Engineer: What surface does the binder cover on this phage structural protein from Piscirickettsia?

The target sequence is: MAEFFTYSAEDVIVVVGGISVSGFADGSAIKIKRNTPTFKNKVGMKGDVTRVKSSDRTGLLTLTLKQSSNINQAFSALALADEASGDGVFPILVKSPNNFTIAAAEHAYIQEWPEIDFAEDESNIEWQIAIADLTLNISA

The starting minibinder is: DSFFFRLKRLRKERGFAPLSEDNPNAIEDLEEVLRLYRSAPDVDSPEVQLAIRLLERVLEKFRRRQ

Co-folded model of the target and the binder:
């Protein structure tokens, strides 16, 4: 079971590819998870249970932005560059306002183009950022 | 319309082909995308300028491969 950590814009500072992210949707617009649980049970032949730490450092950063955010333009360019020539790999940093590092990675990329609701109403844009080397400093 | 909708509409008009070496129109498609970025109301912002510079580097790579 993957742990899923959720923040709103006033809780954290998010930097993607050197760009300070702004224009977040209201509420829980920032979500971070590891793709694999940190520990898994290993059941021995006599039924004893131990915890085995996973070596999988991949994760997902989900950022929900208002359509009006100019960050959508920057993320679109990263996705296009990655699509064209693989030049859309970037670092990420998520910090508390008191400068405590919550999450960091050197190798992340936009996983897919966001889906657009084509209804007449304005909708938020949800970006999914795949992370290869997530360091997550959250105590549960 | 948001910038994201305008970009997606532009790509739909040009057939949704990815910007890859197998796309015979990749340079023309990327030039159209750059025109969209350069016409943005907030073109002077650091975020849009960074996007333009990134896409210009990609365009240069494609032109050298042609």
């Amino acid at each position: 079971m993957a742990e899923f950590f959720t923040y709103s814009a006033e809780d954290v500072i998010v930097v993607v590819g050197g760009i300070s992210v702004s224009g977040f949707a209201d509420g829980s617009a920032i979500k971070i998870k590891r793709n694999t649980p940190t520990f898994k049970n290993k059941v021995g032949m006599k039924g004893d249970v131990t915890r085995v730490k996973s070596s999988d450092r991949t994760g997902l950063l989900t950022l929900t932005l208002k359509q009006s955010s100019n960050i959508n333009q920057a993320f679109s360019a990263l996705a296009l560059a990655d699509e064209a020539s693989g030049d859309g790999v970037f670092p990420i940093l998520v910090k508390s306002p008191n400068n405590f590092t919550i999450a960091a990675a050197e190798h992340a990329y936009i996983q897919e183009w966001p889906e657009i609701d084509f209804a007449e109403d304005e909708s938020n844009i949800e970006w999914q950022i795949a992370i290869a080397d997530l360091t997550l400093n959250i105590s549960a | 319309d948001s910038f994201f909708f305008r970009l997606k509409r532009l790509r739909k008009e040009r057939g949704f082909a990815p910007l890859s070496e197998d796309n015979p129109n990749a340079i023309e498609d990327l030039e159209e995308v750059l025109r969209l970025y350069r016409s943005a109301p907030d073109v002077d912002s650091p975020e849009v300028q960074l996007a333009i510079r990134l896409l210009e580097r990609v365009l240069e790579k494609f032109r050298r491969r042609q």

Analyst: It covers the target's helical face from Asn70 to Ala84 and a hydrophobic patch including Trp113, Ile116 and Trp127. Every structure and outcome here is a computational estimate, not a measurement.

Engineer: The first trial is Y37T, in the binder's second helix. How does it fare?

Analyst: The predicted effect is negative. Tyr37 rests against the target's Gln73 and Ala77 and hydrogen-bonds to their backbone. Threonine is probably too short to do that, though the variant's placement is uncertain.

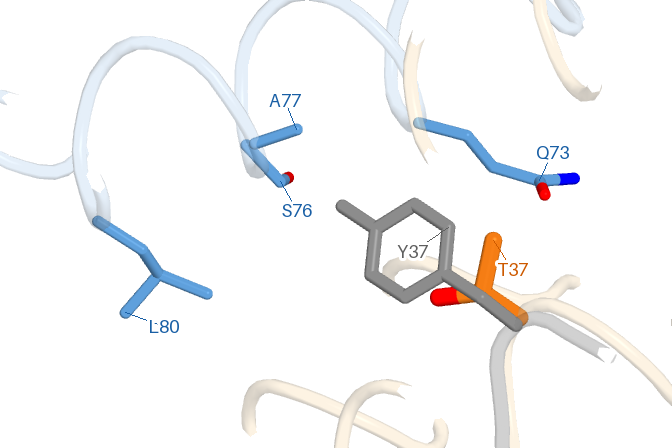
Y37T near target Gln73 and Ala77, with the old side chain gray, the new one orange and target residues blue. Here and below, any dashes link polar atoms that lie close in one sampled model; the discussion ignores those that don't recur across predictions.

Engineer: What about L50W with A51V, in the third helix?

Analyst: A large predicted loss. Leu50 contacts target Ile19, while Ala51 only grazes Gln73, Ala74 and Ala77. Either larger side chain might crowd the interface, but no reliable pose shows this.

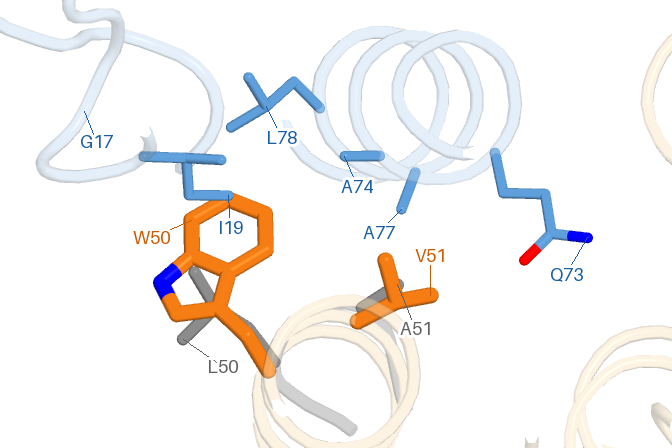
L50W and A51V near target Ile19, Ala74 and Ala77.

Engineer: And F4Y, in the first helix?

Analyst: It is predicted to boost binding and becomes the baseline. Tyrosine keeps phenylalanine's packing against the target's Trp113, Pro114, Ile116, Ile125 and Trp127, and adds a hydrogen bond to the Pro114 backbone. Its hydroxyl apparently finds a polar partner within a greasy patch.

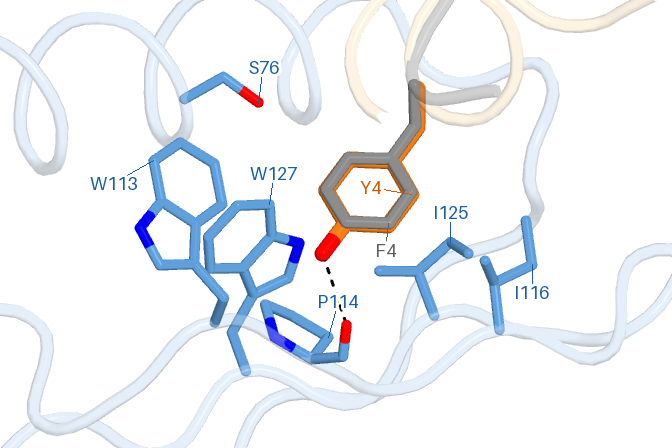
F4Y among target Trp113, Pro114, Ile116 and Trp127.

Engineer: How does L19R do, in the loop after that helix?

Analyst: The calculation strongly disfavors it. Leu19 lies against target Leu80 and Ala84, and its backbone bonds to Glu83. The variant cannot be placed reliably, but a charge plausibly suits those nonpolar neighbors poorly.

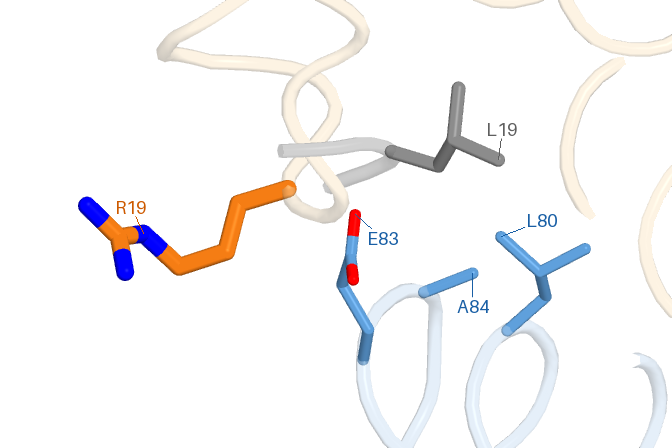
L19R laid onto the earlier design's pose, beside target Leu80, Glu83 and Ala84.

Engineer: Suppose Y37Q comes with E47D, in the third helix?

Analyst: That is a much poorer predicted binder, with an uncertain pose. Glutamine removes the ring lying against target Gln73 and Ala77, and aspartate shortens a side chain that hydrogen-bonds to Asn70. Either could be responsible.

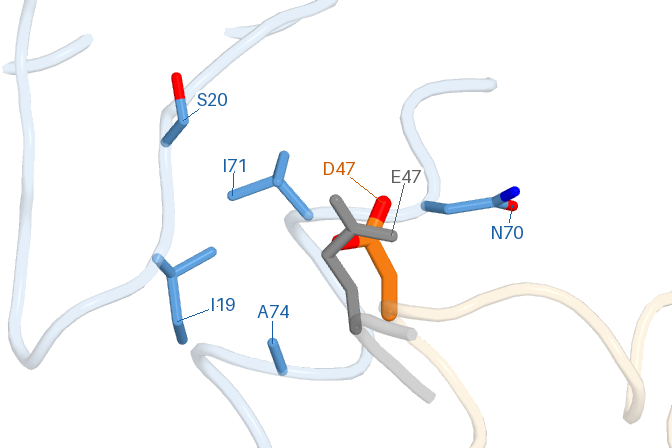
E47D near target Asn70, Ile71 and Ala74.

Engineer: What do F5R, in the first helix, and A51S do together?

Analyst: The predicted effect is positive, and both enter the baseline. Like Phe5, Arg5 packs against target Ile116 and Phe118, but it also reaches Gln67 and hydrogen-bonds to the backbone of Asp117, Phe118 and Glu120. Arginine can offer both a nonpolar stem and a bond-donating tip. Ser51 makes only glancing contact, as alanine does, although this trial cannot apportion credit.

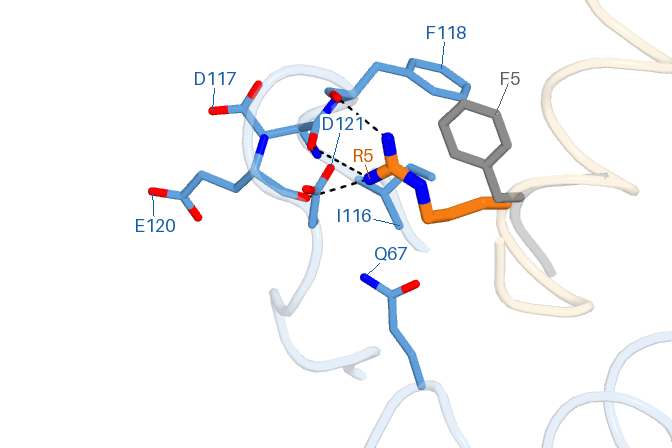
F5R beside target Gln67, Ile116, Asp117, Phe118 and Glu120.

Engineer: What of R9E, in the first helix, with L19H?

Analyst: They are predicted to diminish binding sharply. In the baseline, Arg9 leans on target Phe118, and Leu19 on Leu80 and Ala84. Charge reversal or a more polar loop residue could hurt, but the variant has no dependable pose.

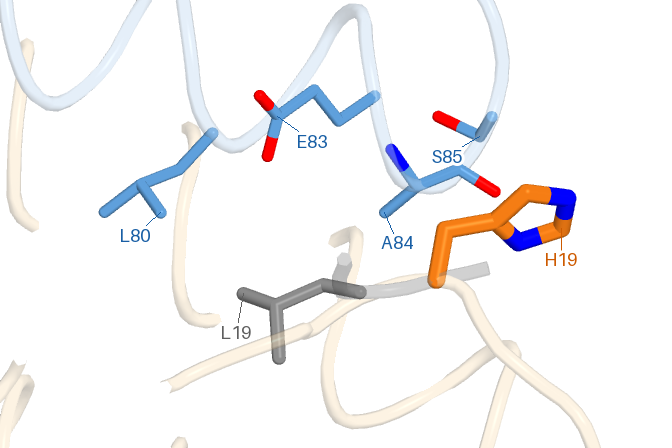
L19H near target Leu80, Glu83 and Ala84.

Engineer: How about F62Y, late in the third helix?

Analyst: A predicted loss. Tyrosine retains phenylalanine's contact with target Ala84 and adds a hydrogen bond to its backbone, so the contacts leave the result unexplained. An extra bond does not guarantee a gain.

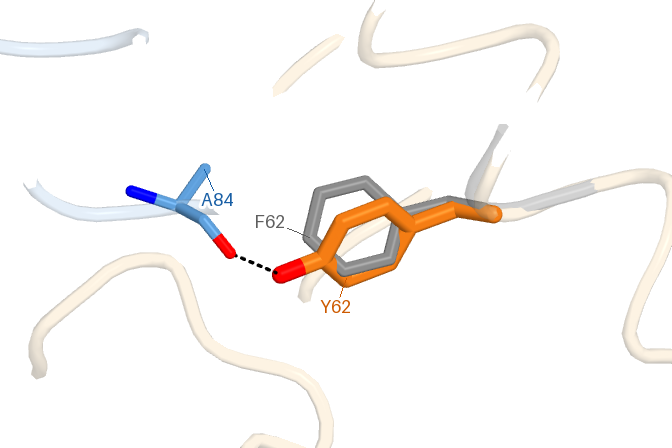
F62Y beside target Ala84.

Engineer: And V58A, in the same helix?

Analyst: The predicted effect is strongly negative. Val58 sits against target Ala81, whereas alanine only brushes Ala81, Ala84 and Ser85. The binder's Ser45 and Glu47 also lose their bonds to Asn70, though Asp42 gains one. Valine's bulk may help seat the helix.

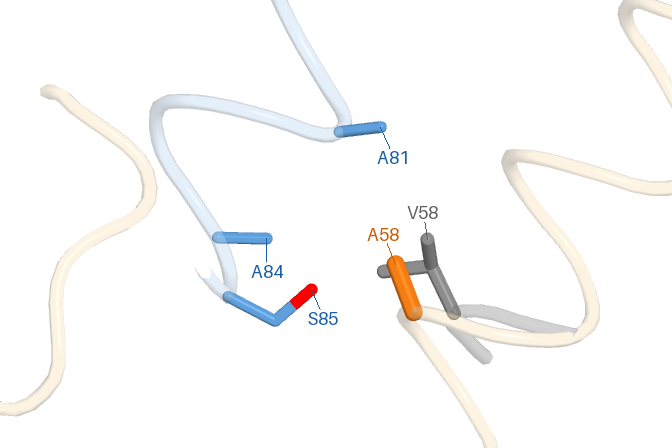
V58A near target Ala81, Ala84 and Ser85.

Engineer: What happens with Y4V and R9K?

Analyst: A large predicted loss. Val4 touches target Asn72 and Ile116 but gives up both tryptophans, Ile125 and Pro114. Lys9 fails to keep arginine's contact with Phe118. The missing ring is a likely cause, though it is not isolated.

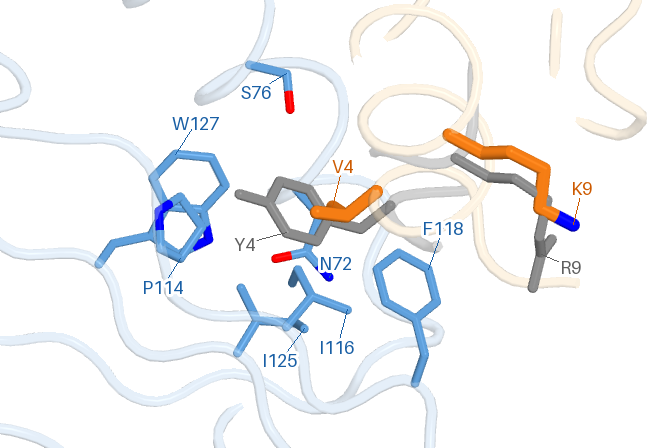
Y4V and R9K near target Asn72, Ile116, Phe118 and Trp127.

Engineer: What about F3L with R5F, both in the first helix?

Analyst: The pair is heavily disfavored by the calculation. Leu3 keeps phenylalanine's contact with target Gln73. Phe5 still meets Ile116 and Phe118 but loses arginine's backbone bonds, and both it and the binder's Ser2 leave Gln67. That suggests, without proving, that position 5 matters.

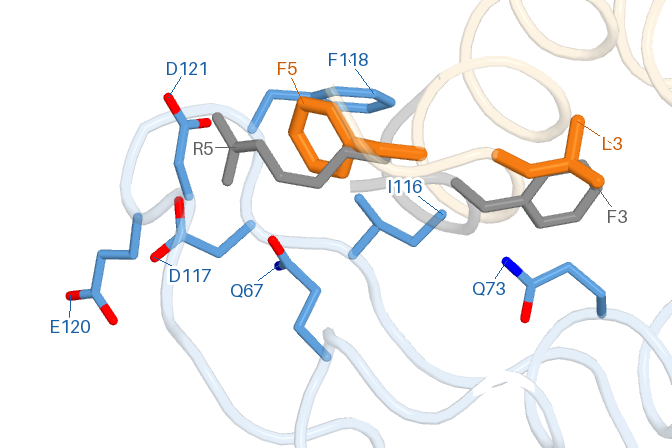
R5F and F3L near target Gln67, Gln73, Ile116 and Phe118.

Engineer: And if R5F accompanies Y4F?

Analyst: That gives a far poorer predicted binder. Both phenylalanines preserve the packing, but neither can hydrogen-bond to the target backbone as Tyr4 and Arg5 do. Ser51 remains, so it apparently cannot sustain the earlier gains alone.

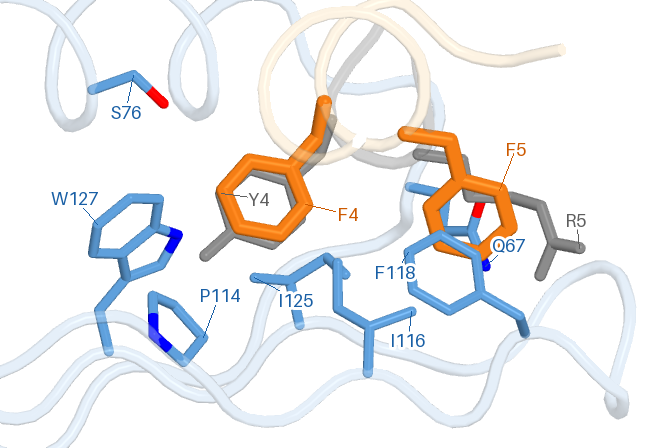
Y4F and R5F near target Pro114, Ile116, Phe118 and Trp127.

Engineer: How do V33I, in the second helix, and F62K fare?

Analyst: A predicted gain, and both join the baseline. Ile33 packs against target Leu80, which the smaller valine hardly reaches. Lys62 keeps the Ala84 contact and bonds to its backbone, while binder Leu19 loses its own bond there. Tyr62 makes a similar bond without benefit, so the extra packing or lysine's charge may matter more. Neither change is tested alone.

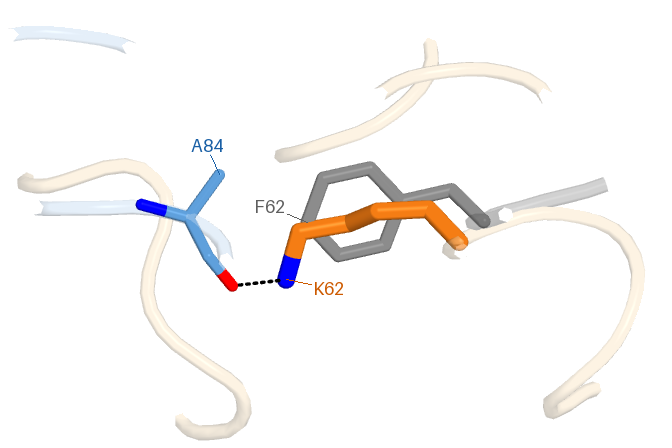
F62K beside target Ala84.

Engineer: What does R11Q do, in the first helix?

Analyst: The predicted effect is neutral, so the baseline stays. Arg11 packs against target Leu80 and forms a salt bridge with Glu83, while glutamine merely skims Leu80 and Trp113. The bridge seems dispensable, perhaps because water competes for both charges.

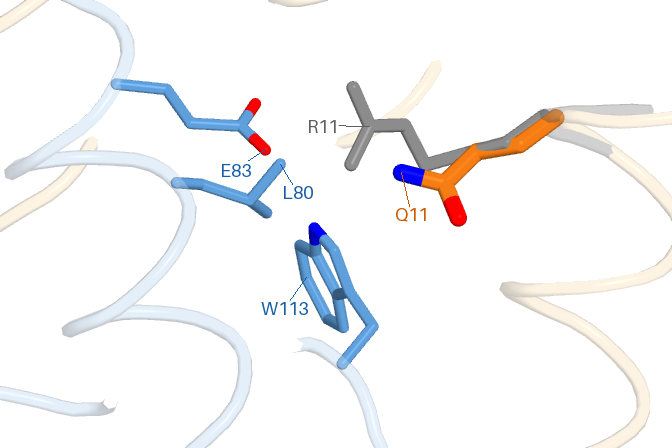
R11Q near target Leu80, Glu83 and Trp113.

Engineer: And Y4F with R11G?

Analyst: They are predicted to diminish binding greatly. Phe4 loses the bond to target Pro114 and the contact with Trp113, and Gly11 abandons Leu80 and Glu83. Since glutamine is tolerated at position 11, the missing hydroxyl or glycine's tendency to destabilize helices seems likelier than the lost salt bridge.

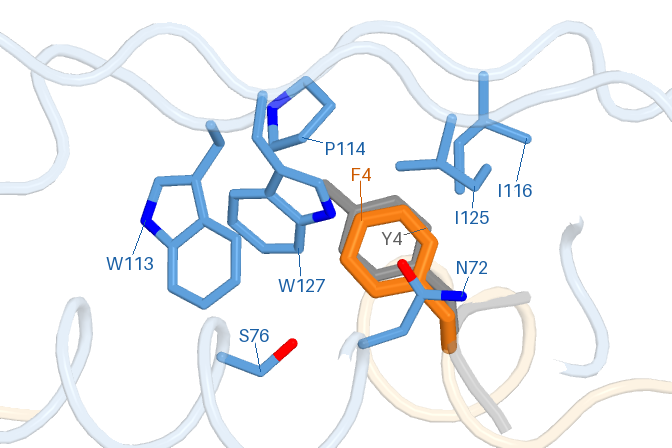
Y4F among target Asn72, Trp113, Pro114 and Ile116.

Engineer: What about G15F, in the first loop, with V58A?

Analyst: The calculation disfavors them. Neither glycine nor phenylalanine at position 15 stays in touch with the target. Ala58 keeps valine's contact with target Ala81 this time, while binder Val48 leaves Gln73. The contacts offer no clear explanation, but both trials containing V58A lose ground.

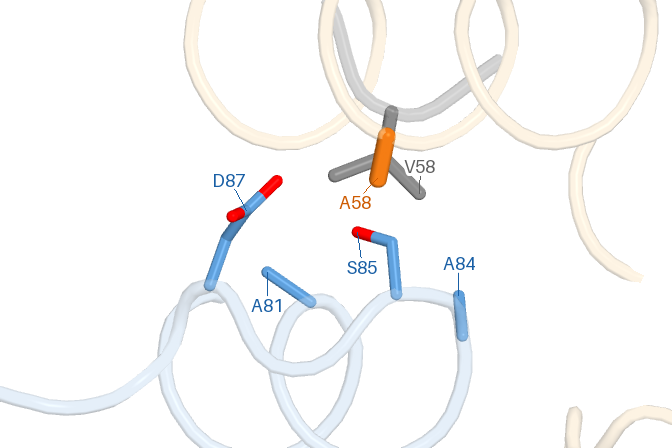
V58A near target Ala81, Ser85 and Asp87.

Engineer: How do K8M and K12R do, in the first helix?

Analyst: Predicted binding is essentially unchanged, and neither is kept. Met8 adds target Trp113 and Phe118 to lysine's contact with Ile116, and Arg12 reaches Phe118, which Lys12 does not. Broader contact brings no evident benefit here.

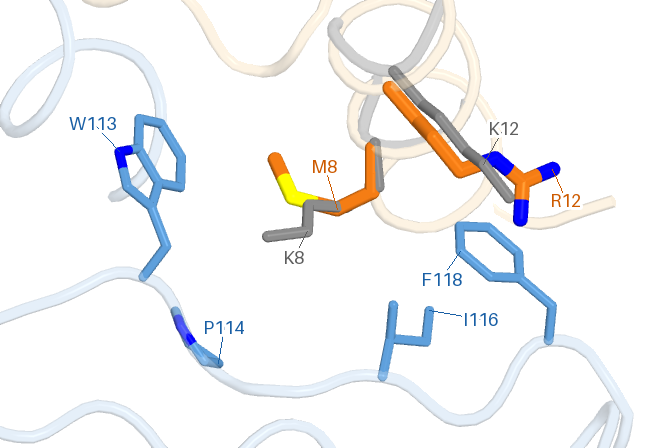
K8M and K12R near target Trp113, Ile116 and Phe118.

Engineer: Which design comes out best overall?

Analyst: The one carrying F4Y, F5R, V33I, A51S and F62K. It is a far better predicted binder than the start, with a confidently modelled interface.

Its sequence is: DSFYRRLKRLRKERGFAPLSEDNPNAIEDLEEILRLYRSAPDVDSPEVQLSIRLLERVLEKKRRRQ

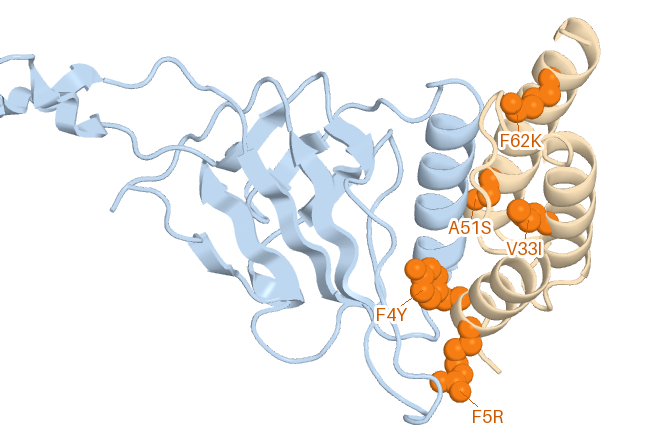
The final complex, with the target pale blue, the binder pale orange and side chains that differ from the start as orange spheres.

Engineer: So what does this target want from a binder?

Analyst: The predictions favor side chains that both pack and hydrogen-bond to the target's backbone: tyrosine at binder position 4 by Pro114, arginine at 5 by Phe118, and tyrosine at 37 by Gln73 and Ala77. Against the target helix, they favor nonpolar bulk from Leu19 and Val58, with Ile33 and Lys62 supported only as a pair. Position 11 tolerates glutamine, and added contacts from 8 and 12 make little difference.

The changes they disfavor, some seen only in combination, are shrinking positions 4, 37 or 58, enlarging 50 and 51 together, and placing polar residues at 19, glycine at 11 or tyrosine at 62.